How does a nanobody grip a patch of beta sheet where greasy methionines and phenylalanines lie among asparagines and charged side chains? This site on beta-lactamase inhibitor (BLIP), from Alphaproteobacteria, asks a binder to cover the nonpolar groups without stranding the polar ones. All structures and binding effects described here are computed, and none has been measured.

Target sequence: MGERGVFEAAGRVKRVLTAAAVGVAVASSAGVLHASDCKVSLAQFGALRTGMSYAEAVAVLGCDGVVMSHMDMAGIVTTMFMWEGRGFGANMNAMFQNDALVSKAQFGLR

Starting nanobody (VHH): QLQLVESGGGLVQAGGSLRLSCTASGSVFEMGWFRQGPGKEREFVASITTIRGTTYYVDSVKGRFTISRDNAKNTLYLQMNSLKSEDTAVYYCAASTLYGYISSLHWGKGTRVTVSS

Structure prediction before any mutation:
């Protein structure tokens, strides 16, 4: 079951990058990345390593996550992000403390 | 302990419309509908994610079905238009949720849709 989204499979990134502000104009159908096209794979998840910064993780994953929680306790800032994967319910999360990856988990990624 | 309560199934003539609803009792990251027709395996119909609002549809329903969600009511809707006899099935609400950072899948009991000629 779970074939939802496999077609996206195709996805995104097009943003290859293309400019708008005006200039980016958008060749809108070509080369423009969209947050809604962000889907991460099991291989990308597996490439994340403890200690990576958020920016390094985004470079591996190909897109920004969505903040799911953010806490500051005694000077330690902990932020958890989530990403969507392909297939129903497929997702991952990653927790960063002071901009260093400290844990990650996934469900249903391929 | 996520609970999914479906409603809106019934008998409808071909070409008609029906709206299914599913209310979740807790936080969800994706909700969707699957269906199982007579003699067939359960198949994906449509879904929507809560973090980005991304929607997905199986090809056979594109343009006829619209999935949406009312965040305040924690309720998923499936508007089904231009119904065909092939859409006859039990429709199951499904949700993905996260408790303690562990994802799990949950299913409703299903609601029957019968499309008559």
């Amino acid at each position: 079951m779970g074939e939802r989204g496999v077609f996206e499979a195709a996805g995104r990134v097009k943003r290859v990058l293309t400019a708008a502000a005006v200039g980016v104009a958008v060749a809108s159908s070509a080369g423009v990345l969209h947050a809604s096209d962000c889907k991460v794979s099991l291989a990308q998840f597996g490439a994340l390593r403890t200690g990576m910064s958020y920016a390094e993780a985004v470079a591996v994953l190909g897109c920004d996550g969505v903040v799911m929680s953010h806490m500051d306790m005694a000077g330690i800032v902990t932020t958890m992000f989530m990403w969507e994967g392909r297939g129903f319910g497929a997702n991952m999360n990653a927790m960063f403390q002071n901009d260093a990856l400290v844990s990650k988990a996934q469900f249903g990624l391929r | 302990q996520l609970q999914l309560v479906e409603s809106g199934g019934g008998l409808v003539q071909a070409g008609g419309s029906l709206r299914l609803s599913c209310t979740a009792s807790g936080s969800v990251f994706e909700m969707g509908w699957f269906r199982q027709g007579p003699g067939k395996e359960r198949e994906f119909v449509a879904s929507i994610t809560t973090i980005r609002g991304t929607t997905y549809y199986v090809d056979s329903v594109k343009g006829r079905f619209t999935i949406s969600r009312d965040n305040a009511k924690n309720t998923l809707y499936l508007q089904m238009n231009s119904l065909k006899s092939e859409d006859t099935a039990v429709y199951y609400c499904a949700a993905s949720t996260l408790y303690g950072y562990i994802s799990s899948l949950h299913w409703g009991k299903g609601t029957r849709v019968t499309v008559s000629s």

Numbering runs sequentially along each chain, without an antibody scheme. Initially, binder Glu30, Phe34, Ser47, Ala94 and Leu105 surround Phe88 in a target loop, while binder Phe29, Ile51 and Tyr101 rest on the target's strand methionines. Each mutant is made from the current lead and compared with it, beginning with this design. Mutations always refer to the binder.

Q: What happens with S47Y and S103V?

A: Predicted binding is greatly reduced. In the current lead, binder Ser47 touches target Phe88, and binder Ser103 hydrogen-bonds to target Asn91. Tyrosine may crowd the ring, and valine has no hydroxyl for that bond. The mutant cannot be placed reliably, so both explanations are inferences.

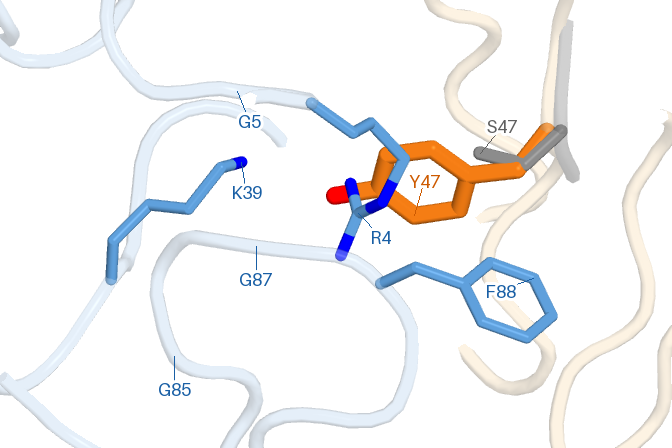
S47Y is overlaid on the earlier pose near target Phe88, with the old side chain gray, the new one orange and target residues blue. Dashes in these pictures mark polar contacts in a single prediction; a bond that most other predictions lack is treated as absent in the text.

Q: How do Y56F and S103T fare?

A: Predicted binding is about unchanged, and the starting design stays. Without a hydroxyl, binder Phe56 loses the hydrogen bond to target Lys39 but still leans on it. Binder Thr103 keeps serine's bond to target Asn91 and its contact with target Phe107.

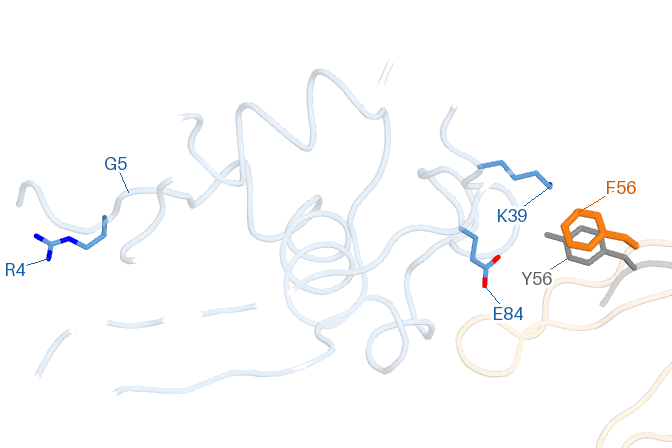
Y56F is shown with target Arg4, Lys39 and Glu84.

Q: What about S47M with L98I?

A: The pair sharply reduces predicted binding and leaves no dependable pose. Binder Leu98 only grazes target Met80, Met82 and Asn93 beforehand. Suspicion falls on another large replacement for binder Ser47 beside target Phe88, although neither mutation is tested alone.

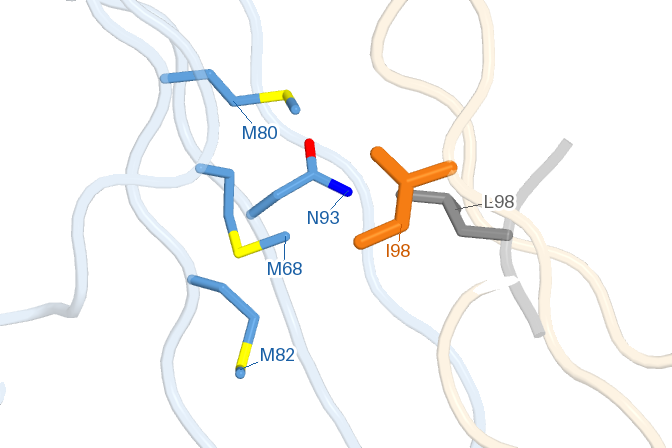
L98I is shown with target Met68, Met80, Met82 and Asn93.

Q: What do E30Y and T49S do?

A: Predicted binding is much reduced, with no trustworthy model of the complex. In the current lead, binder Glu30 lies against target Phe88 and hydrogen-bonds to the backbone of target Gly89, while binder Thr49 bonds to target Glu84. Serine retains a hydroxyl, so trading a carboxylate for a bulky ring seems the harsher change.

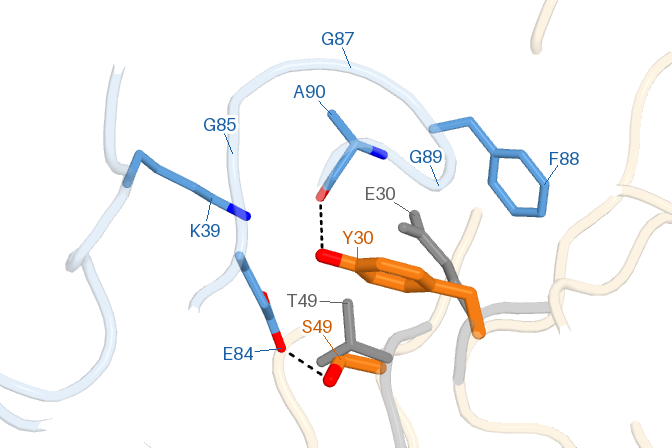
E30Y and T49S appear near target Glu84, Phe88 and Gly89.

Q: What follows from Y101L and S103T?

A: Predicted binding is improved, and this mutant becomes the current lead. Binder Tyr101 contacts target Met80 and Met95. In a shifted pose, its leucine replacement meets target Met80, Asn93 and Ala105, and its backbone hydrogen-bonds to that asparagine. Binder Thr103 preserves serine's contacts. A smaller residue at 101 may let the main chain approach the sheet, though threonine could contribute.

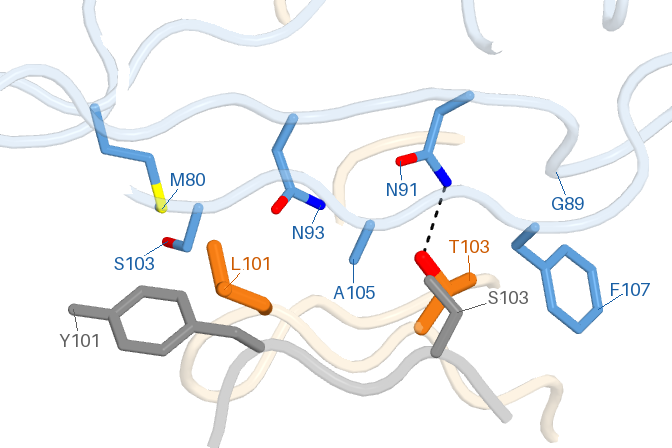
Y101L and S103T face target Met80, Asn91, Asn93, Ala105 and Phe107.

Q: How does the mutant with F29Y and E30Y compare?

A: Its predicted binding is greatly reduced, and its placement is uncertain. Binder Phe29 in the current lead sits against target Met82 and Asn91, where an added hydroxyl might be awkward to bury. The mutant also gives up the binder Glu30 carboxylate that bonds to target Gly89.

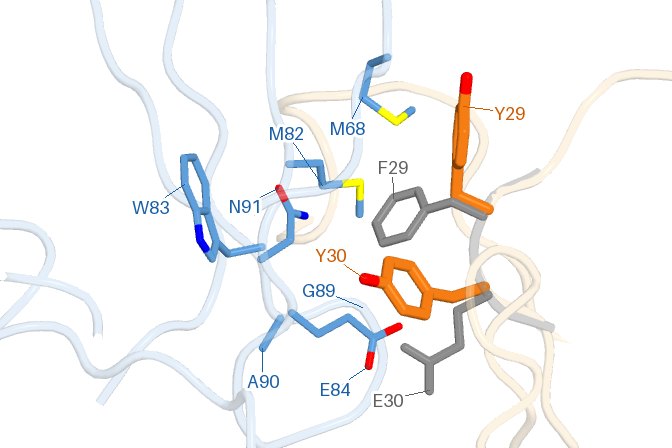
F29Y and E30Y are overlaid on the earlier pose near target Met82, Gly89 and Asn91.

Q: What is the effect of V28S and T50V?

A: Predicted binding is essentially unchanged, so neither is kept. Neither position has a steady target contact before or after. As the pose shifts, binder Leu98 gains contact with target Asn93, while binder Thr49 and Arg52 lose interactions with target Glu84.

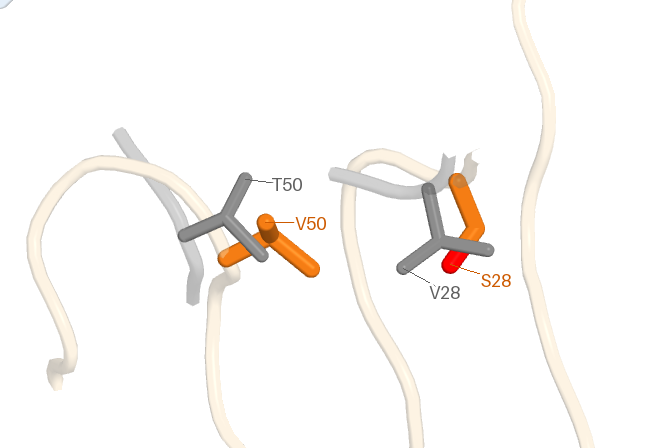
V28S and T50V are shown with no target residue close enough to draw.

Q: And F29Y with T50V?

A: This mutant has reduced predicted binding. Binder Tyr29 keeps phenylalanine's contact with target Met82 but loses target Asn91, and binder Val50 stays off the interface. Since T50V also appears in the preceding neutral pair, the new hydroxyl at 29 is the likelier cause.

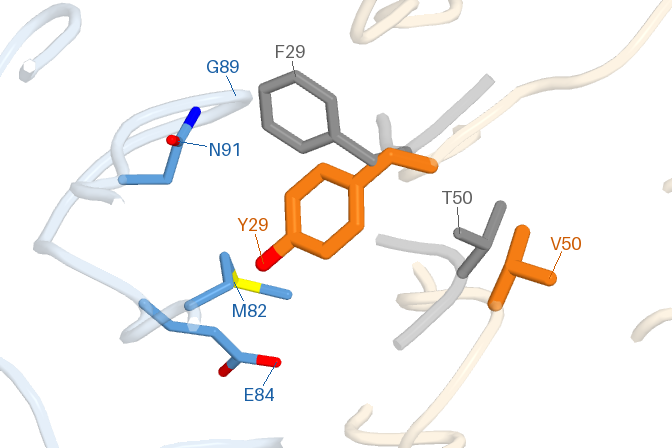
F29Y and T50V are shown with target Met82, Glu84, Gly89 and Asn91.

Q: What comes of I51V and Y56L?

A: They leave predicted binding about unchanged, and the current lead stands. The shorter binder Val51 still reaches target Val66 but no longer target Met68. Binder Leu56 loses tyrosine's contact with target Lys39. These contacts appear dispensable in this setting.

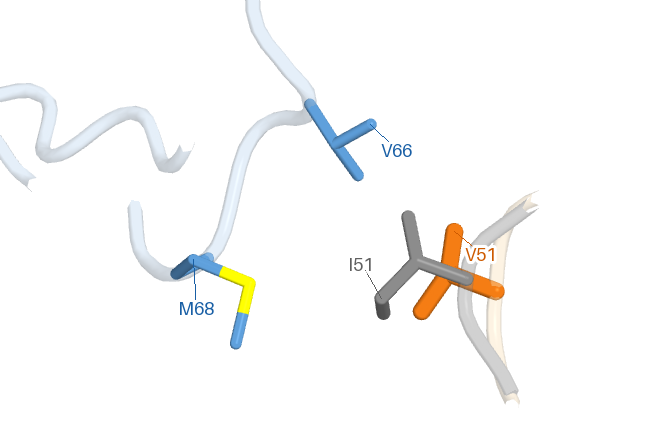
I51V is shown beside target Val66 and Met68.

Q: How do I51D and L105I turn out?

A: Predicted binding is strongly reduced. Binder Ile51 covers target Val66 and Met68, whereas aspartate scarcely reaches the valine. Binder Ile105 holds target Phe88 but lets go of target Phe107. A charge beside a greasy patch and the lost packing may both hurt, despite a new salt bridge between binder Glu30 and target Lys39.

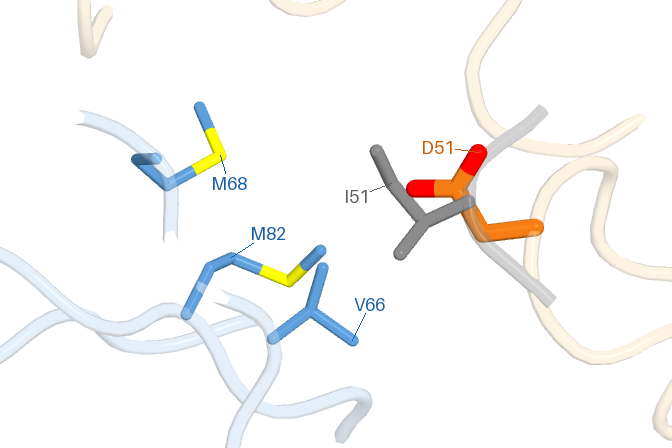
I51D is shown near target Val66, Met68 and Met82.

Q: What happens with L98I and L101G?

A: Predicted binding is improved, and both mutations enter the current lead. Binder Ile98 settles against target Met68, where leucine only brushes several residues. Binder Gly101 gives up leucine's packing yet keeps the backbone hydrogen bond to target Asn93. That bond may matter more than a side chain here, but the two mutations cannot be credited separately.

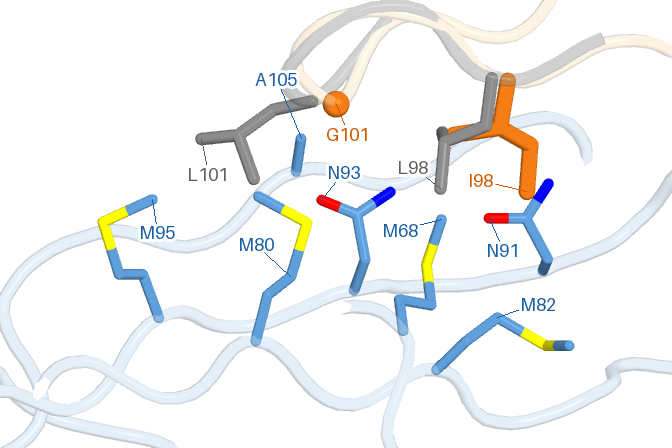
L98I and L101G appear with target Met68, Met80, Asn93 and Ala105.

Q: What do R52F and A95D bring?

A: Predicted binding is roughly unchanged, and the pair is set aside. Binder Phe52 loses arginine's hydrogen bond to the backbone of target Asp64, but touches target Ala35 and Ser36 as well as Val66, perhaps an even trade. Binder position 95 only skims target Phe88 either way.

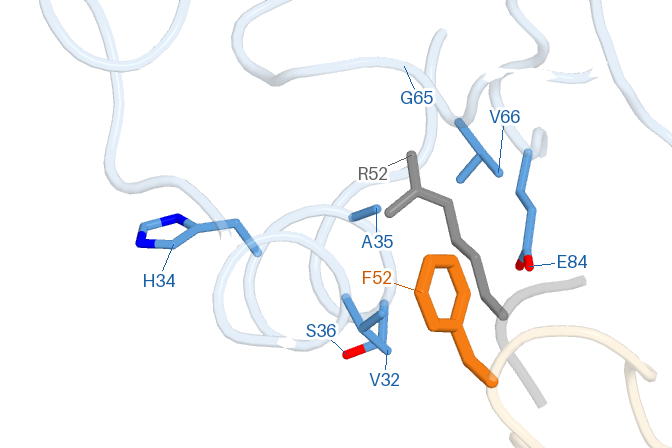
R52F is shown with target Ala35, Ser36 and Val66.

Q: What about E30Y with T54S?

A: Predicted binding is reduced by a wide margin. Binder Tyr30 contacts target Glu84, Phe88 and Gly89, and its hydrogen bond goes to the backbone of target Ala90 instead of Gly89. Binder position 54 makes only glancing contact before and after. The contacts alone do not explain so large a loss, though glutamate's charge or bonding geometry may matter.

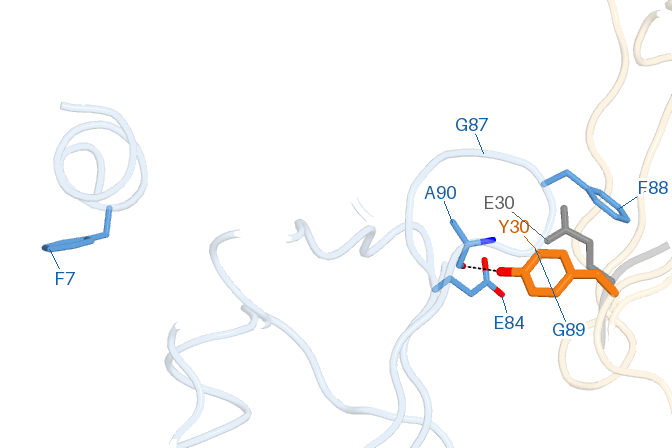
E30Y is shown among target Glu84, Phe88, Gly89 and Ala90.

Q: How do G32P and R52S fare?

A: They greatly reduce predicted binding, and no reliable pose emerges. Binder Gly32 lies at the fringe of target Phe88, where rigid proline could distort the binder's backbone. Serine is also probably too short to replace binder Arg52 in bonding to target Asp64.

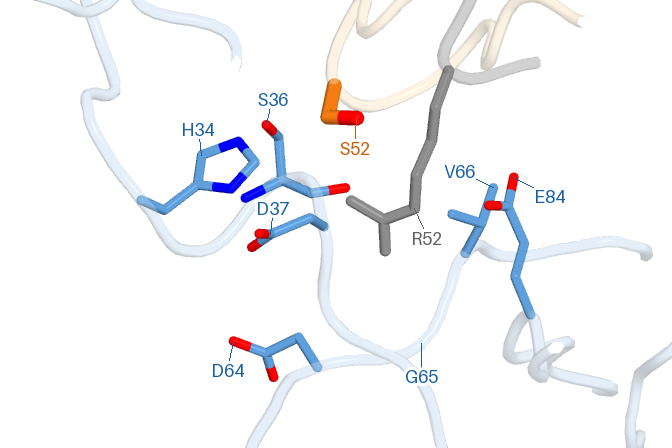
R52S is overlaid on the earlier pose near target Asp64, Val66 and Glu84.

Q: What results from S47M and I98N?

A: Predicted binding is much reduced. Binder Met47 still touches target Phe88, and binder Asn98 still touches target Met68, now setting a polar amide against a nonpolar partner. The shifted pose brings binder Glu30 near the like charge of target Glu84 and breaks the hydrogen bond from binder Tyr56 to target Lys39. Extra bulk at 47 may be displacing the binder.

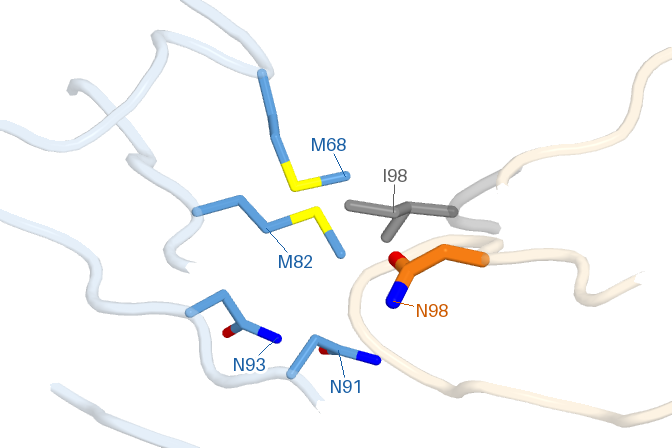
I98N is shown with target Met68, Met82, Asn91 and Asn93.

Q: How does the mutant with R52Q and G101N compare?

A: Its predicted binding is reduced. Binder Gln52 stays against target Val66 but lacks arginine's bond to target Asp64. Binder Asn101 touches target Ala105 and loses the backbone bond to target Asn93. The earlier R52F mutant tolerates losing the Asp64 bond, which points tentatively to position 101.

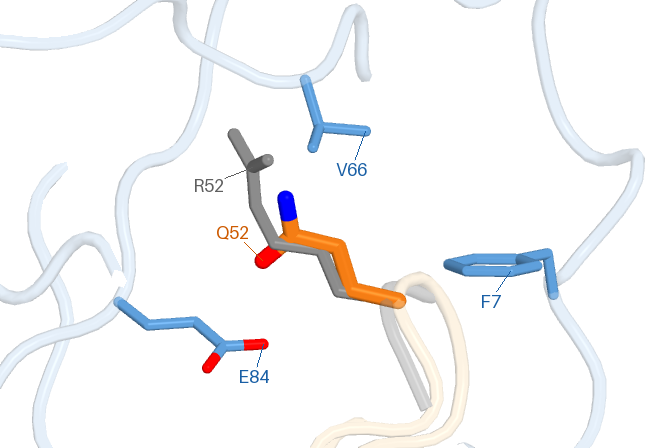
R52Q is shown near target Val66 and Glu84, with the old binder overlaid on the new pose.

Q: What do V28S and T50V do in the current lead?

A: Predicted binding is improved, and both are carried forward. The pose shifts, but neither position steadily touches the target before or after, so contacts do not explain the gain. The same pair is neutral before L98I and L101G arrive, suggesting that its effect depends on the surrounding sequence.

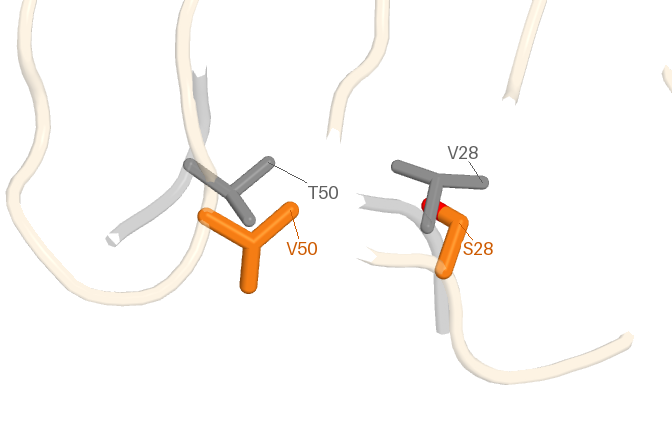
V28S and T50V appear without any target residue near enough to draw.

Q: What is the effect of E30Y and I98L?

A: Predicted binding is sharply reduced. Binder Tyr30 lies against target Phe88 and Gly89 but lacks glutamate's hydrogen bond. Binder Leu98 keeps target Met68 and exchanges target Asn91 for Asn93. Every mutant containing E30Y suffers a large loss, whatever its partner, making that mutation the main suspect.

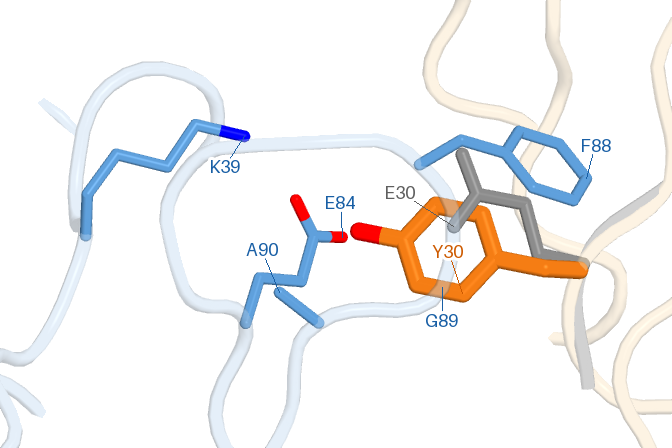
E30Y is shown near target Phe88 and Gly89, with the old binder overlaid on the new pose.

The best design overall carries V28S, T50V, L98I, Y101G and S103T. Its predicted binding is greatly improved over the start, and its interface is modelled with confidence.

Final sequence: QLQLVESGGGLVQAGGSLRLSCTASGSSFEMGWFRQGPGKEREFVASITVIRGTTYYVDSVKGRFTISRDNAKNTLYLQMNSLKSEDTAVYYCAASTIYGGITSLHWGKGTRVTVSS

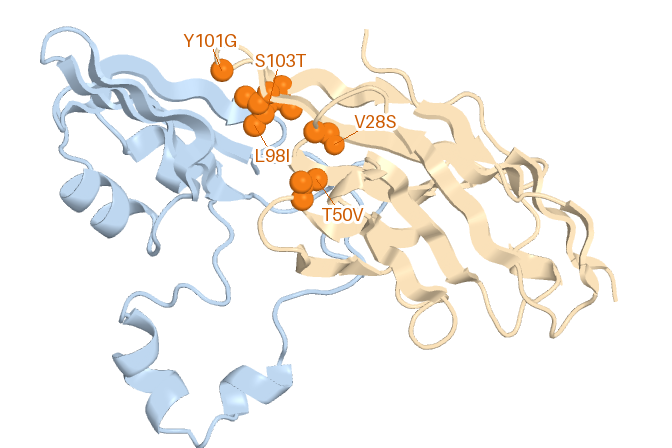
The whole final complex shows the target in pale blue, the binder in pale orange and side chains that differ from the start as orange spheres.

Q: What does this target want from a binder?

A: The predictions favor a close fit around target Phe88, built from binder Glu30, Phe34, Ser47, Ala94 and Leu105. Glutamate at 30 also bonds to the target loop's backbone, serine keeps 47 small, and leucine at 105 reaches target Phe107.

Along the strands, they favor nonpolar binder side chains: Phe29 and Ile98 on target Met68, and isoleucine or valine at 51 on target Val66. Target Asn91 suits a small hydroxyl-bearing residue at binder 103. Target Asn93 suits a backbone bond from binder 101, which glycine and leucine both allow. Binder positions 52 and 56 seem more tolerant, and Ser28 with Val50 helps in the final setting without steady contact.

Because every mutation comes paired, the warnings remain inferences. The predictions argue against tyrosine at binder 29 or 30, bulk at 47, proline at 32, a negative charge at 51, and asparagine at 98 or 101.